# Nanobody design against a fungal Arf GTPase activating protein

Target, an Arf GTPase activating protein from fungi: MSNKELTKQEITDVFKKLKAARRENKACFDCGAKNPTWSSVTFGVYLCLDCSAVHRNMGVHITFESNRSVVLDSWTVDQLRIMKVSGNANAAEWFRAHGTGNYKDAKAKYTSSAGVKYRVRIKRLCVGVS

Starting nanobody binder, numbered sequentially: QVQLQESGGGLVQPGGSLRLSCAASGFTFSSYSMRWYRQAPGEEREFVAFIHSSGGLINYADSVKGRFTISRDNGKNTLYLQMNSLKPEDTAVYFCVAVFGIGDESWGQGTQVTVSS

All structures and binding effects here are computed, and only experiments could confirm them.

1. Q: The starting binder has no reliable pose to read contacts from. Is there any binding penalty from Ser53Met and Leu57Lys in CDR2 with Ile102Thr in CDR3?

A: None; a bonus is predicted, and this mutant becomes the running best. Thr102 packs against target Phe29 and Ala92 and hydrogen-bonds to the Phe29 backbone through both its backbone and its hydroxyl. Met53 grazes target Cys51 and Val54, and Lys57 grazes target Ala33 and Asp50. Thr102 plausibly anchors the loop, though the credit is shared.

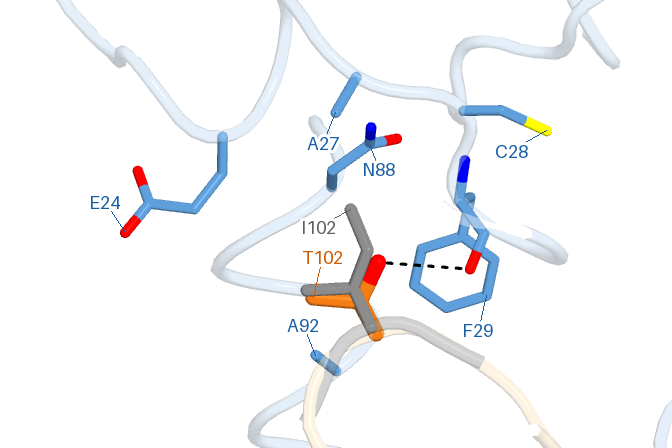
Ile102Thr near target Phe29 and Ala92, with the old side chain gray, the new one orange and target residues blue. In every panel, a dashed line is a polar contact in that particular model; the description keeps to bonds found in a majority of the models.

2. Q: Binder Ser33 in CDR1 brushes target Cys31, and Val99 in CDR3 packs against it. Do Ser33Ala and Val99Phe hurt or help binding?

A: They help greatly in the prediction, and both carry forward. Ala33 now rests on Cys31, Phe99 covers target Asp30, Cys31 and Gly32, and binder Met53 settles against target Cys51. A methyl and a flat ring probably fit this loop more snugly, but their effects cannot be separated.

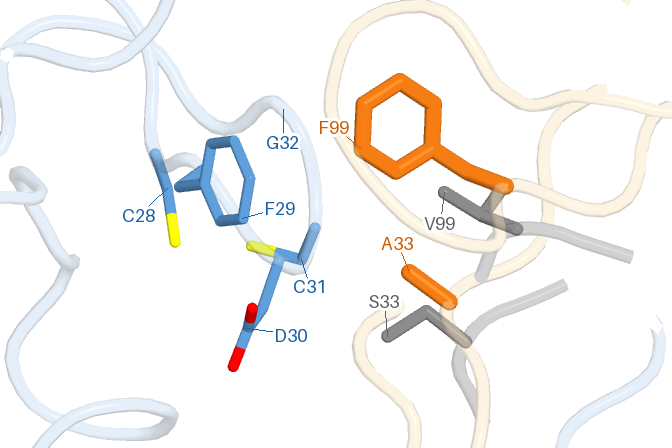
Val99Phe and Ser33Ala beside target Asp30, Cys31 and Gly32.

3. Q: Binder Tyr32 in CDR1 hydrogen-bonds to the backbone of target Tyr103 and lies against target Asp105, while Phe99 covers target Asp30 to Gly32. Would Tyr32His with Phe99Asn outcompete the running best?

A: No, it is expected to lose badly, with no credible pose. Smaller, more polar side chains may give up too much packing at either site.

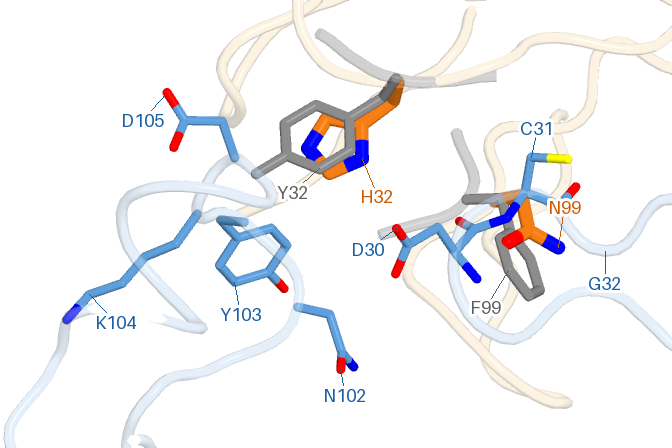
Phe99Asn and Tyr32His with target Asp30 to Gly32 and Tyr103 to Asp105.

4. Q: Tyr32Gln replaces the same tyrosine beside target Tyr103 and Asp105. True or false: relative to the running best, it would favor binding?

A: False; it is predicted to strongly disfavor binding. Gln32 hydrogen-bonds to the backbone of target Lys104, but binder Thr28 loses its own bond there. Thr102 gains packing on target Glu24 and loses its hydroxyl bond to Phe29. The harm may lie in these wider shifts.

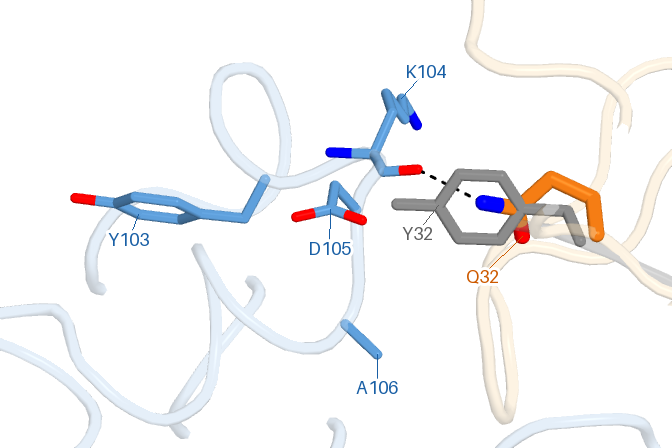
Tyr32Gln near target Tyr103, Lys104 and Asp105.

5. Q: Binder Ala33 and Phe99 both press on target Cys31. Should Ala33Ile and Phe99Tyr go into the affinity-maturation round?

A: No; they seem to undermine predicted binding severely, leaving no dependable pose. Both add bulk, which may crowd a close fit.

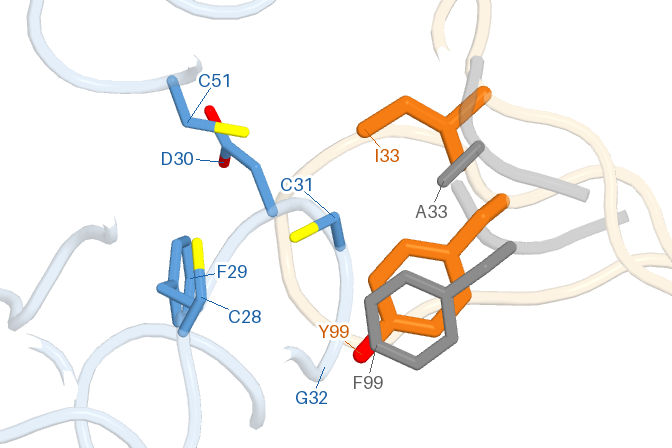
Phe99Tyr and Ala33Ile around target Asp30, Cys31 and Gly32.

6. Q: Binder Ala33 touches target Cys31, Arg35 in CDR1 hydrogen-bonds to the backbone of target Cys31 and Gly32, and Thr102 holds target Phe29. What is the expected outcome of Ala33Trp, Arg35His and Thr102Asp?

A: Binding is likely much impaired, and no trustworthy pose emerges. Tryptophan's size, histidine's shorter reach or aspartate's charge could each be responsible.

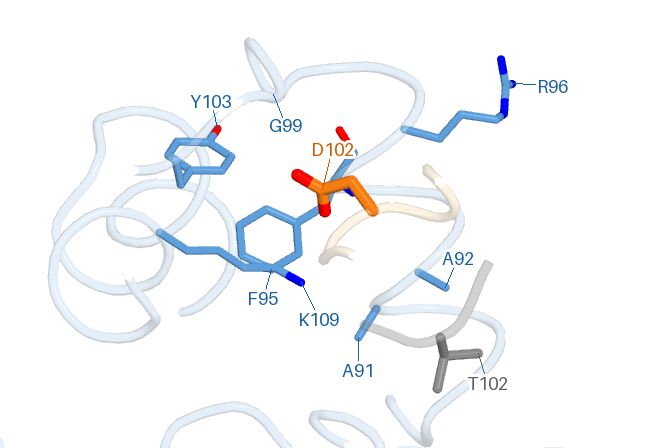
Thr102Asp, with the mutant laid onto the earlier design's pose, near target Ala92, Phe95 and Arg96.

7. Q: Binder Phe50 in CDR2 packs against target Cys31 and Ala33. Is there any binding penalty from Phe50Ile?

A: Yes, a large predicted penalty, and the pose becomes uncertain. Isoleucine is also hydrophobic, so the ring's shape and reach probably matter.

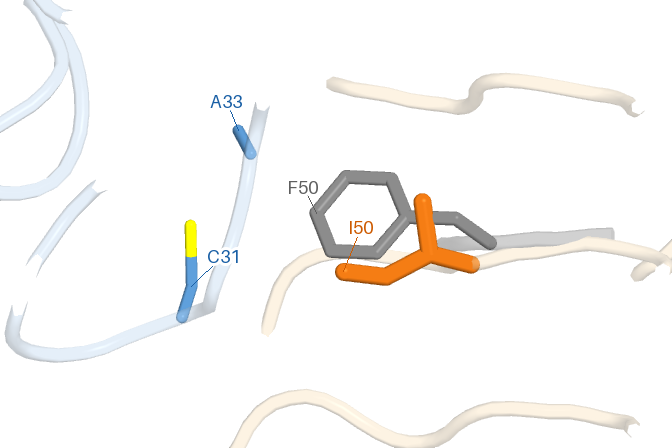
Phe50Ile beside target Cys31 and Ala33.

8. Q: Binder Arg35 bonds to the backbone of target Cys31 and Gly32, and Gly101 in CDR3 skims target Phe29, Asp30 and Lys109. Do Arg35Glu and Gly101Leu hurt or help?

A: They hurt badly in the model, which finds no convincing pose. Glutamate cannot donate hydrogen bonds to backbone carbonyls as arginine can, and leucine may not fit where glycine sits. Either could explain the loss.

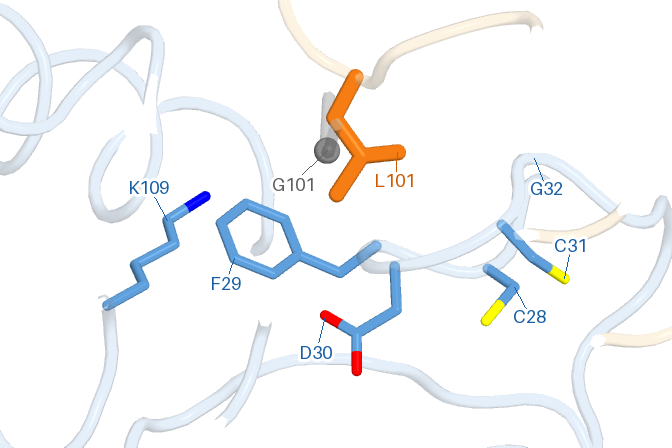
Gly101Leu near target Phe29, Asp30 and Lys109.

9. Q: Binder Ala33 meets target Cys31 with just a methyl group. Would Ala33Leu outcompete the running best?

A: No, it is predicted to lose by a wide margin, without a reliable pose. This lone substitution suggests there is little room here, consistent with the isoleucine and tryptophan mutants.

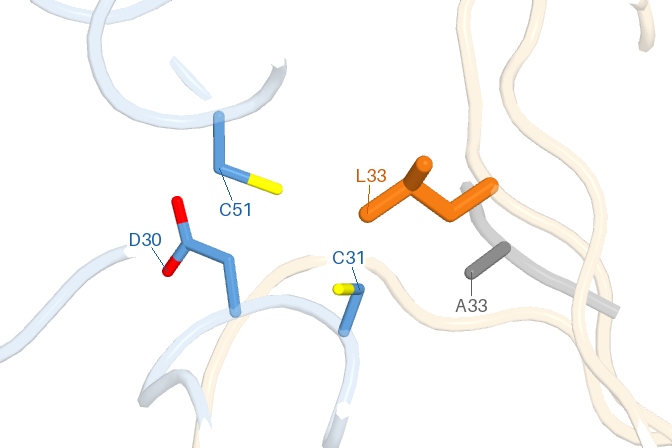
Ala33Leu near target Asp30, Cys31 and Cys51.

10. Q: Binder His52 in CDR2 packs against target Cys31, Asp50 and Cys51, Lys57 grazes target Ala33, Cys48 and Asp50, and Thr102 bonds to target Phe29. True or false: His52Trp, Lys57Asn and Thr102Ile together would favor binding?

A: False; they are expected to disfavor it. Trp52 adds target Val54, but Met53 loses its packing on Cys51, and Asn57 only brushes Asp50. Ile102 adds target Glu24 and Cys28 and keeps the backbone bond, but has no hydroxyl. The added bulk apparently fails to repay what is lost.

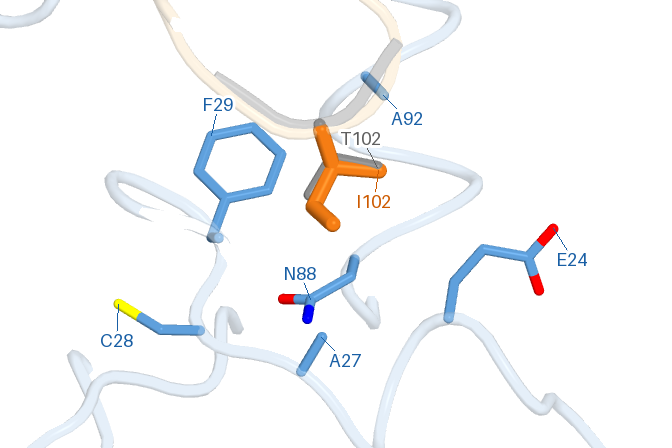
Thr102Ile among target Glu24, Cys28, Phe29 and Ala92.

11. Q: Binder Thr102 packs against target Phe29 and Ala92 and bonds twice to the Phe29 backbone. Should Thr102Leu go into affinity maturation?

A: No; it seems to weaken modelled binding. Leu102 retains the backbone bond and also reaches target Glu24 and Asn88, but loses the hydroxyl bond. This partly polar site may prefer a small polar side chain.

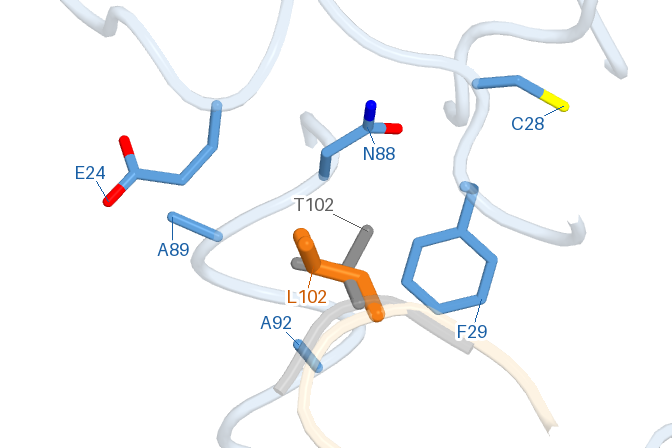
Thr102Leu among target Glu24, Phe29, Asn88 and Ala92.

12. Q: Binder Thr28 in CDR1 packs and hydrogen-bonds at target Lys104, Lys57 lies lightly by target Asp50, and Phe99 covers target Asp30 to Gly32. What is the expected outcome of Thr28Ile, Lys57Arg and Phe99Leu?

A: Binding is likely far weaker, with no credible pose. Losing the hydroxyl at 28 or the ring at 99 could explain it, though the arginine cannot be cleared.

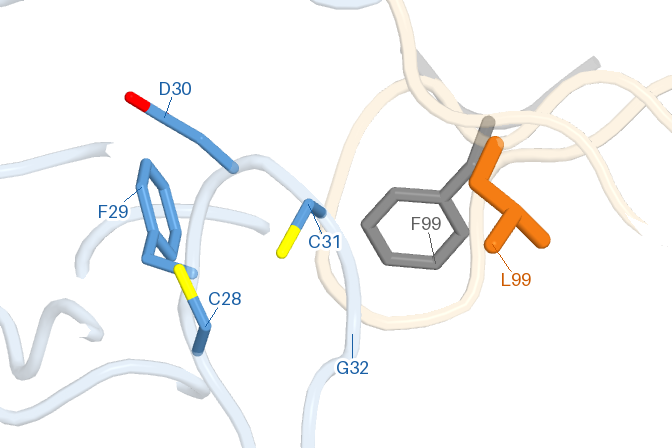
Phe99Leu beside target Asp30, Cys31 and Gly32.

13. Q: Binder Thr28 holds target Lys104, Phe99 lies over the target's Cys31 loop, and Gly101 skims that loop's edge. Is there any binding penalty from Thr28Tyr, Phe99Ala and Gly101Tyr?

A: Yes, a heavy one is predicted, and no pose is dependable. Alanine probably leaves a gap while the tyrosines may crowd their surroundings, but blame cannot be divided.

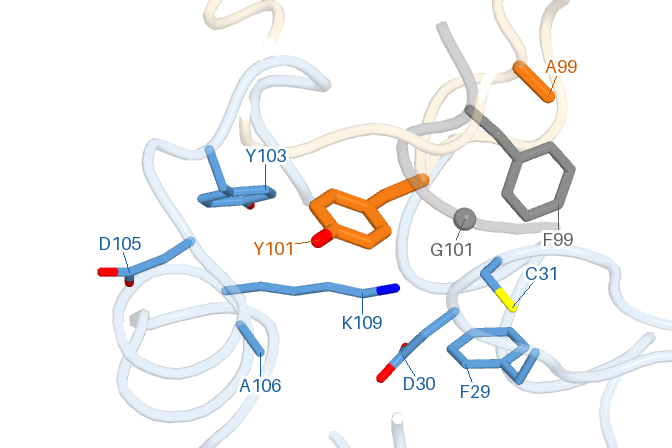
Gly101Tyr and Phe99Ala near target Phe29, Asp30, Cys31 and Lys109.

14. Q: Binder Gly103 in CDR3 has no lasting contact with the target. Does Gly103Asn hurt or help?

A: It helps predicted binding and joins the running best. Asn103 only brushes target Glu24, while Thr102 gains packing on target Glu24 and Asn88 and gives up its hydroxyl bond to Phe29. Replacing a flexible glycine may reseat the loop.

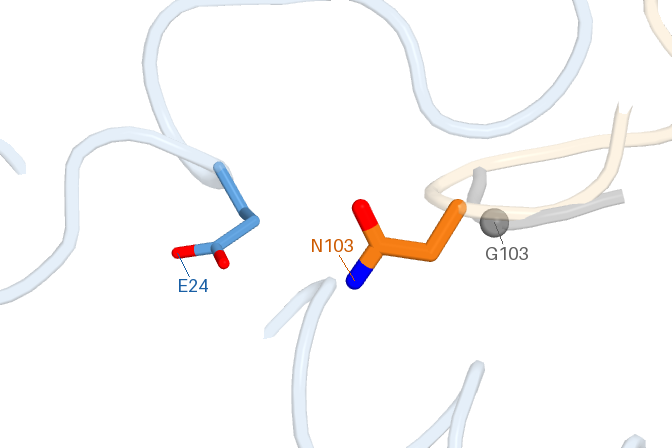
Gly103Asn near target Glu24.

15. Q: Binder Tyr32 now packs against target Lys104 and bonds to its backbone. Would Tyr32Pro outcompete the running best?

A: Plausibly not; they look evenly matched in the prediction, so tyrosine stays. Pro32 makes no steady contact, but binder Val2 packs against Lys104, Ser31 trades packing on target Asp105 for a hydrogen bond, and the Phe100 backbone bonds to target Lys109. These may compensate, though the contacts do not fully explain why proline is tolerated and glutamine is not.

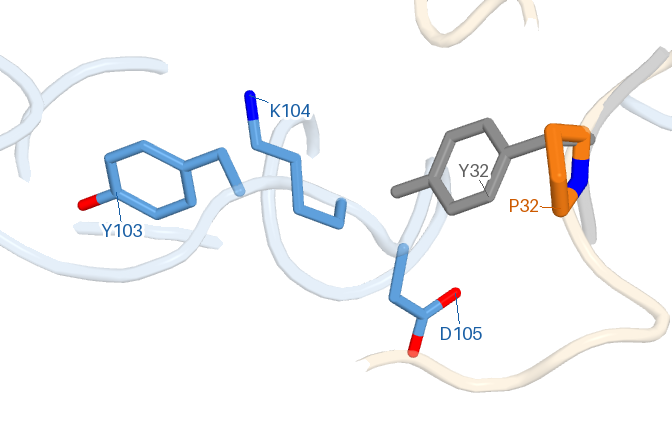
Tyr32Pro near target Tyr103, Lys104 and Asp105.

16. Q: Binder Arg35 bonds to the backbone of target Cys31 and Gly32, and Phe100 in CDR3 grazes target Asp30, Tyr103 and Lys109. True or false: Arg35Tyr with Phe100Met would favor binding?

A: False; computed binding falls sharply, with no convincing pose. Arginine's lost hydrogen bonds are the likelier cause, although it is never replaced alone.

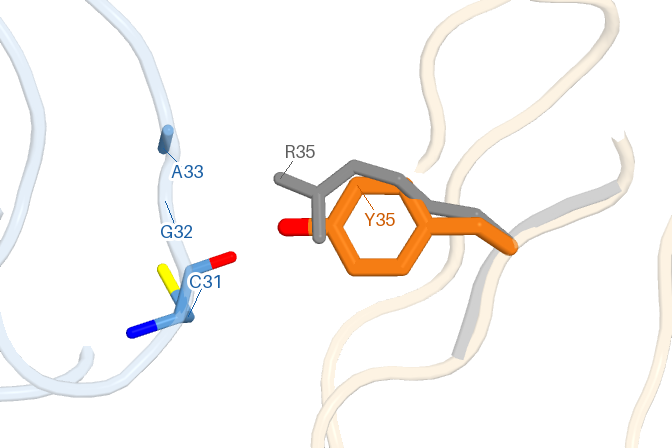
Arg35Tyr, with the mutant laid onto the earlier design's pose, beside target Cys31, Gly32 and Ala33.

17. Q: Binder Thr102 now packs against target Glu24, Phe29, Asn88 and Ala92, with a backbone bond to Phe29. Should Thr102Ile go into affinity maturation?

A: No; it seems to reduce predicted binding. Ile102 loses Asn88 and the backbone bond, although binder Ser31 and Tyr32 gain bonds to the backbone of target Lys104 and Tyr103, respectively. As with leucine, a larger nonpolar side chain appears to suit this site less well.

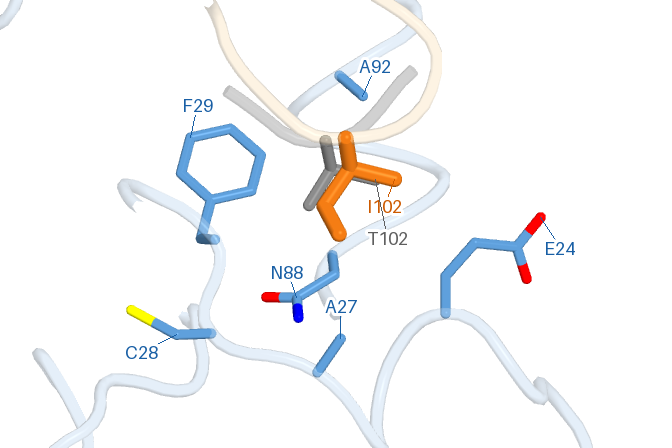
Thr102Ile among target Glu24, Phe29, Asn88 and Ala92.

The best design overall is mutant 14, carrying Ser33Ala, Ser53Met, Leu57Lys, Val99Phe, Ile102Thr and Gly103Asn. It has a confidently modelled interface and is predicted to bind far better than the start.

Final sequence: QVQLQESGGGLVQPGGSLRLSCAASGFTFSSYAMRWYRQAPGEEREFVAFIHMSGGKINYADSVKGRFTISRDNGKNTLYLQMNSLKPEDTAVYFCVAFFGTNDESWGQGTQVTVSS

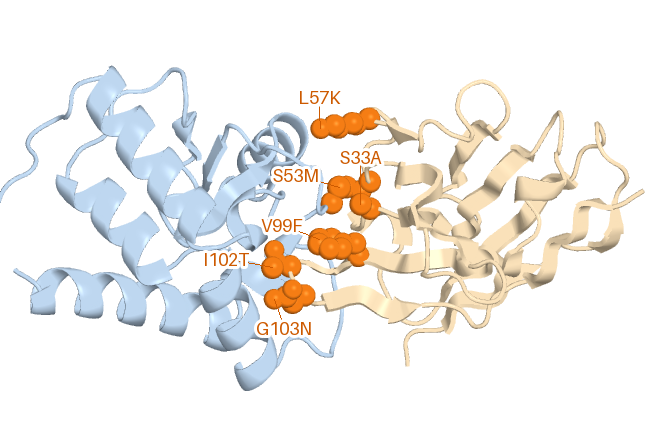
The final complex, with the target pale blue, the binder pale orange and side chains that differ from the start as orange spheres.

The predictions favor a binder that closely surrounds target Cys31. That means a tiny alanine at binder position 33, phenylalanine rings at 50 and 99, and Arg35 bonding to the backbone of target Cys31 and Gly32, with His52 and Met53 extending the packing to target Cys51. On one flank, they favor small, polar Thr102 against target Phe29 and Ala92, with asparagine next to it at 103. On the other, binder Ser31 and Tyr32 meet target Asp105 and Lys104, though proline can stand in at 32.

Single substitutions argue against leucine at 33, isoleucine at 50, glutamine at 32, and leucine or isoleucine at 102. Replacing Thr28, Arg35, Phe99 or Gly101 also looks risky, but that evidence comes only from combined substitutions. Overall, the predictions reward close fit and backbone hydrogen bonding more than added hydrophobic bulk.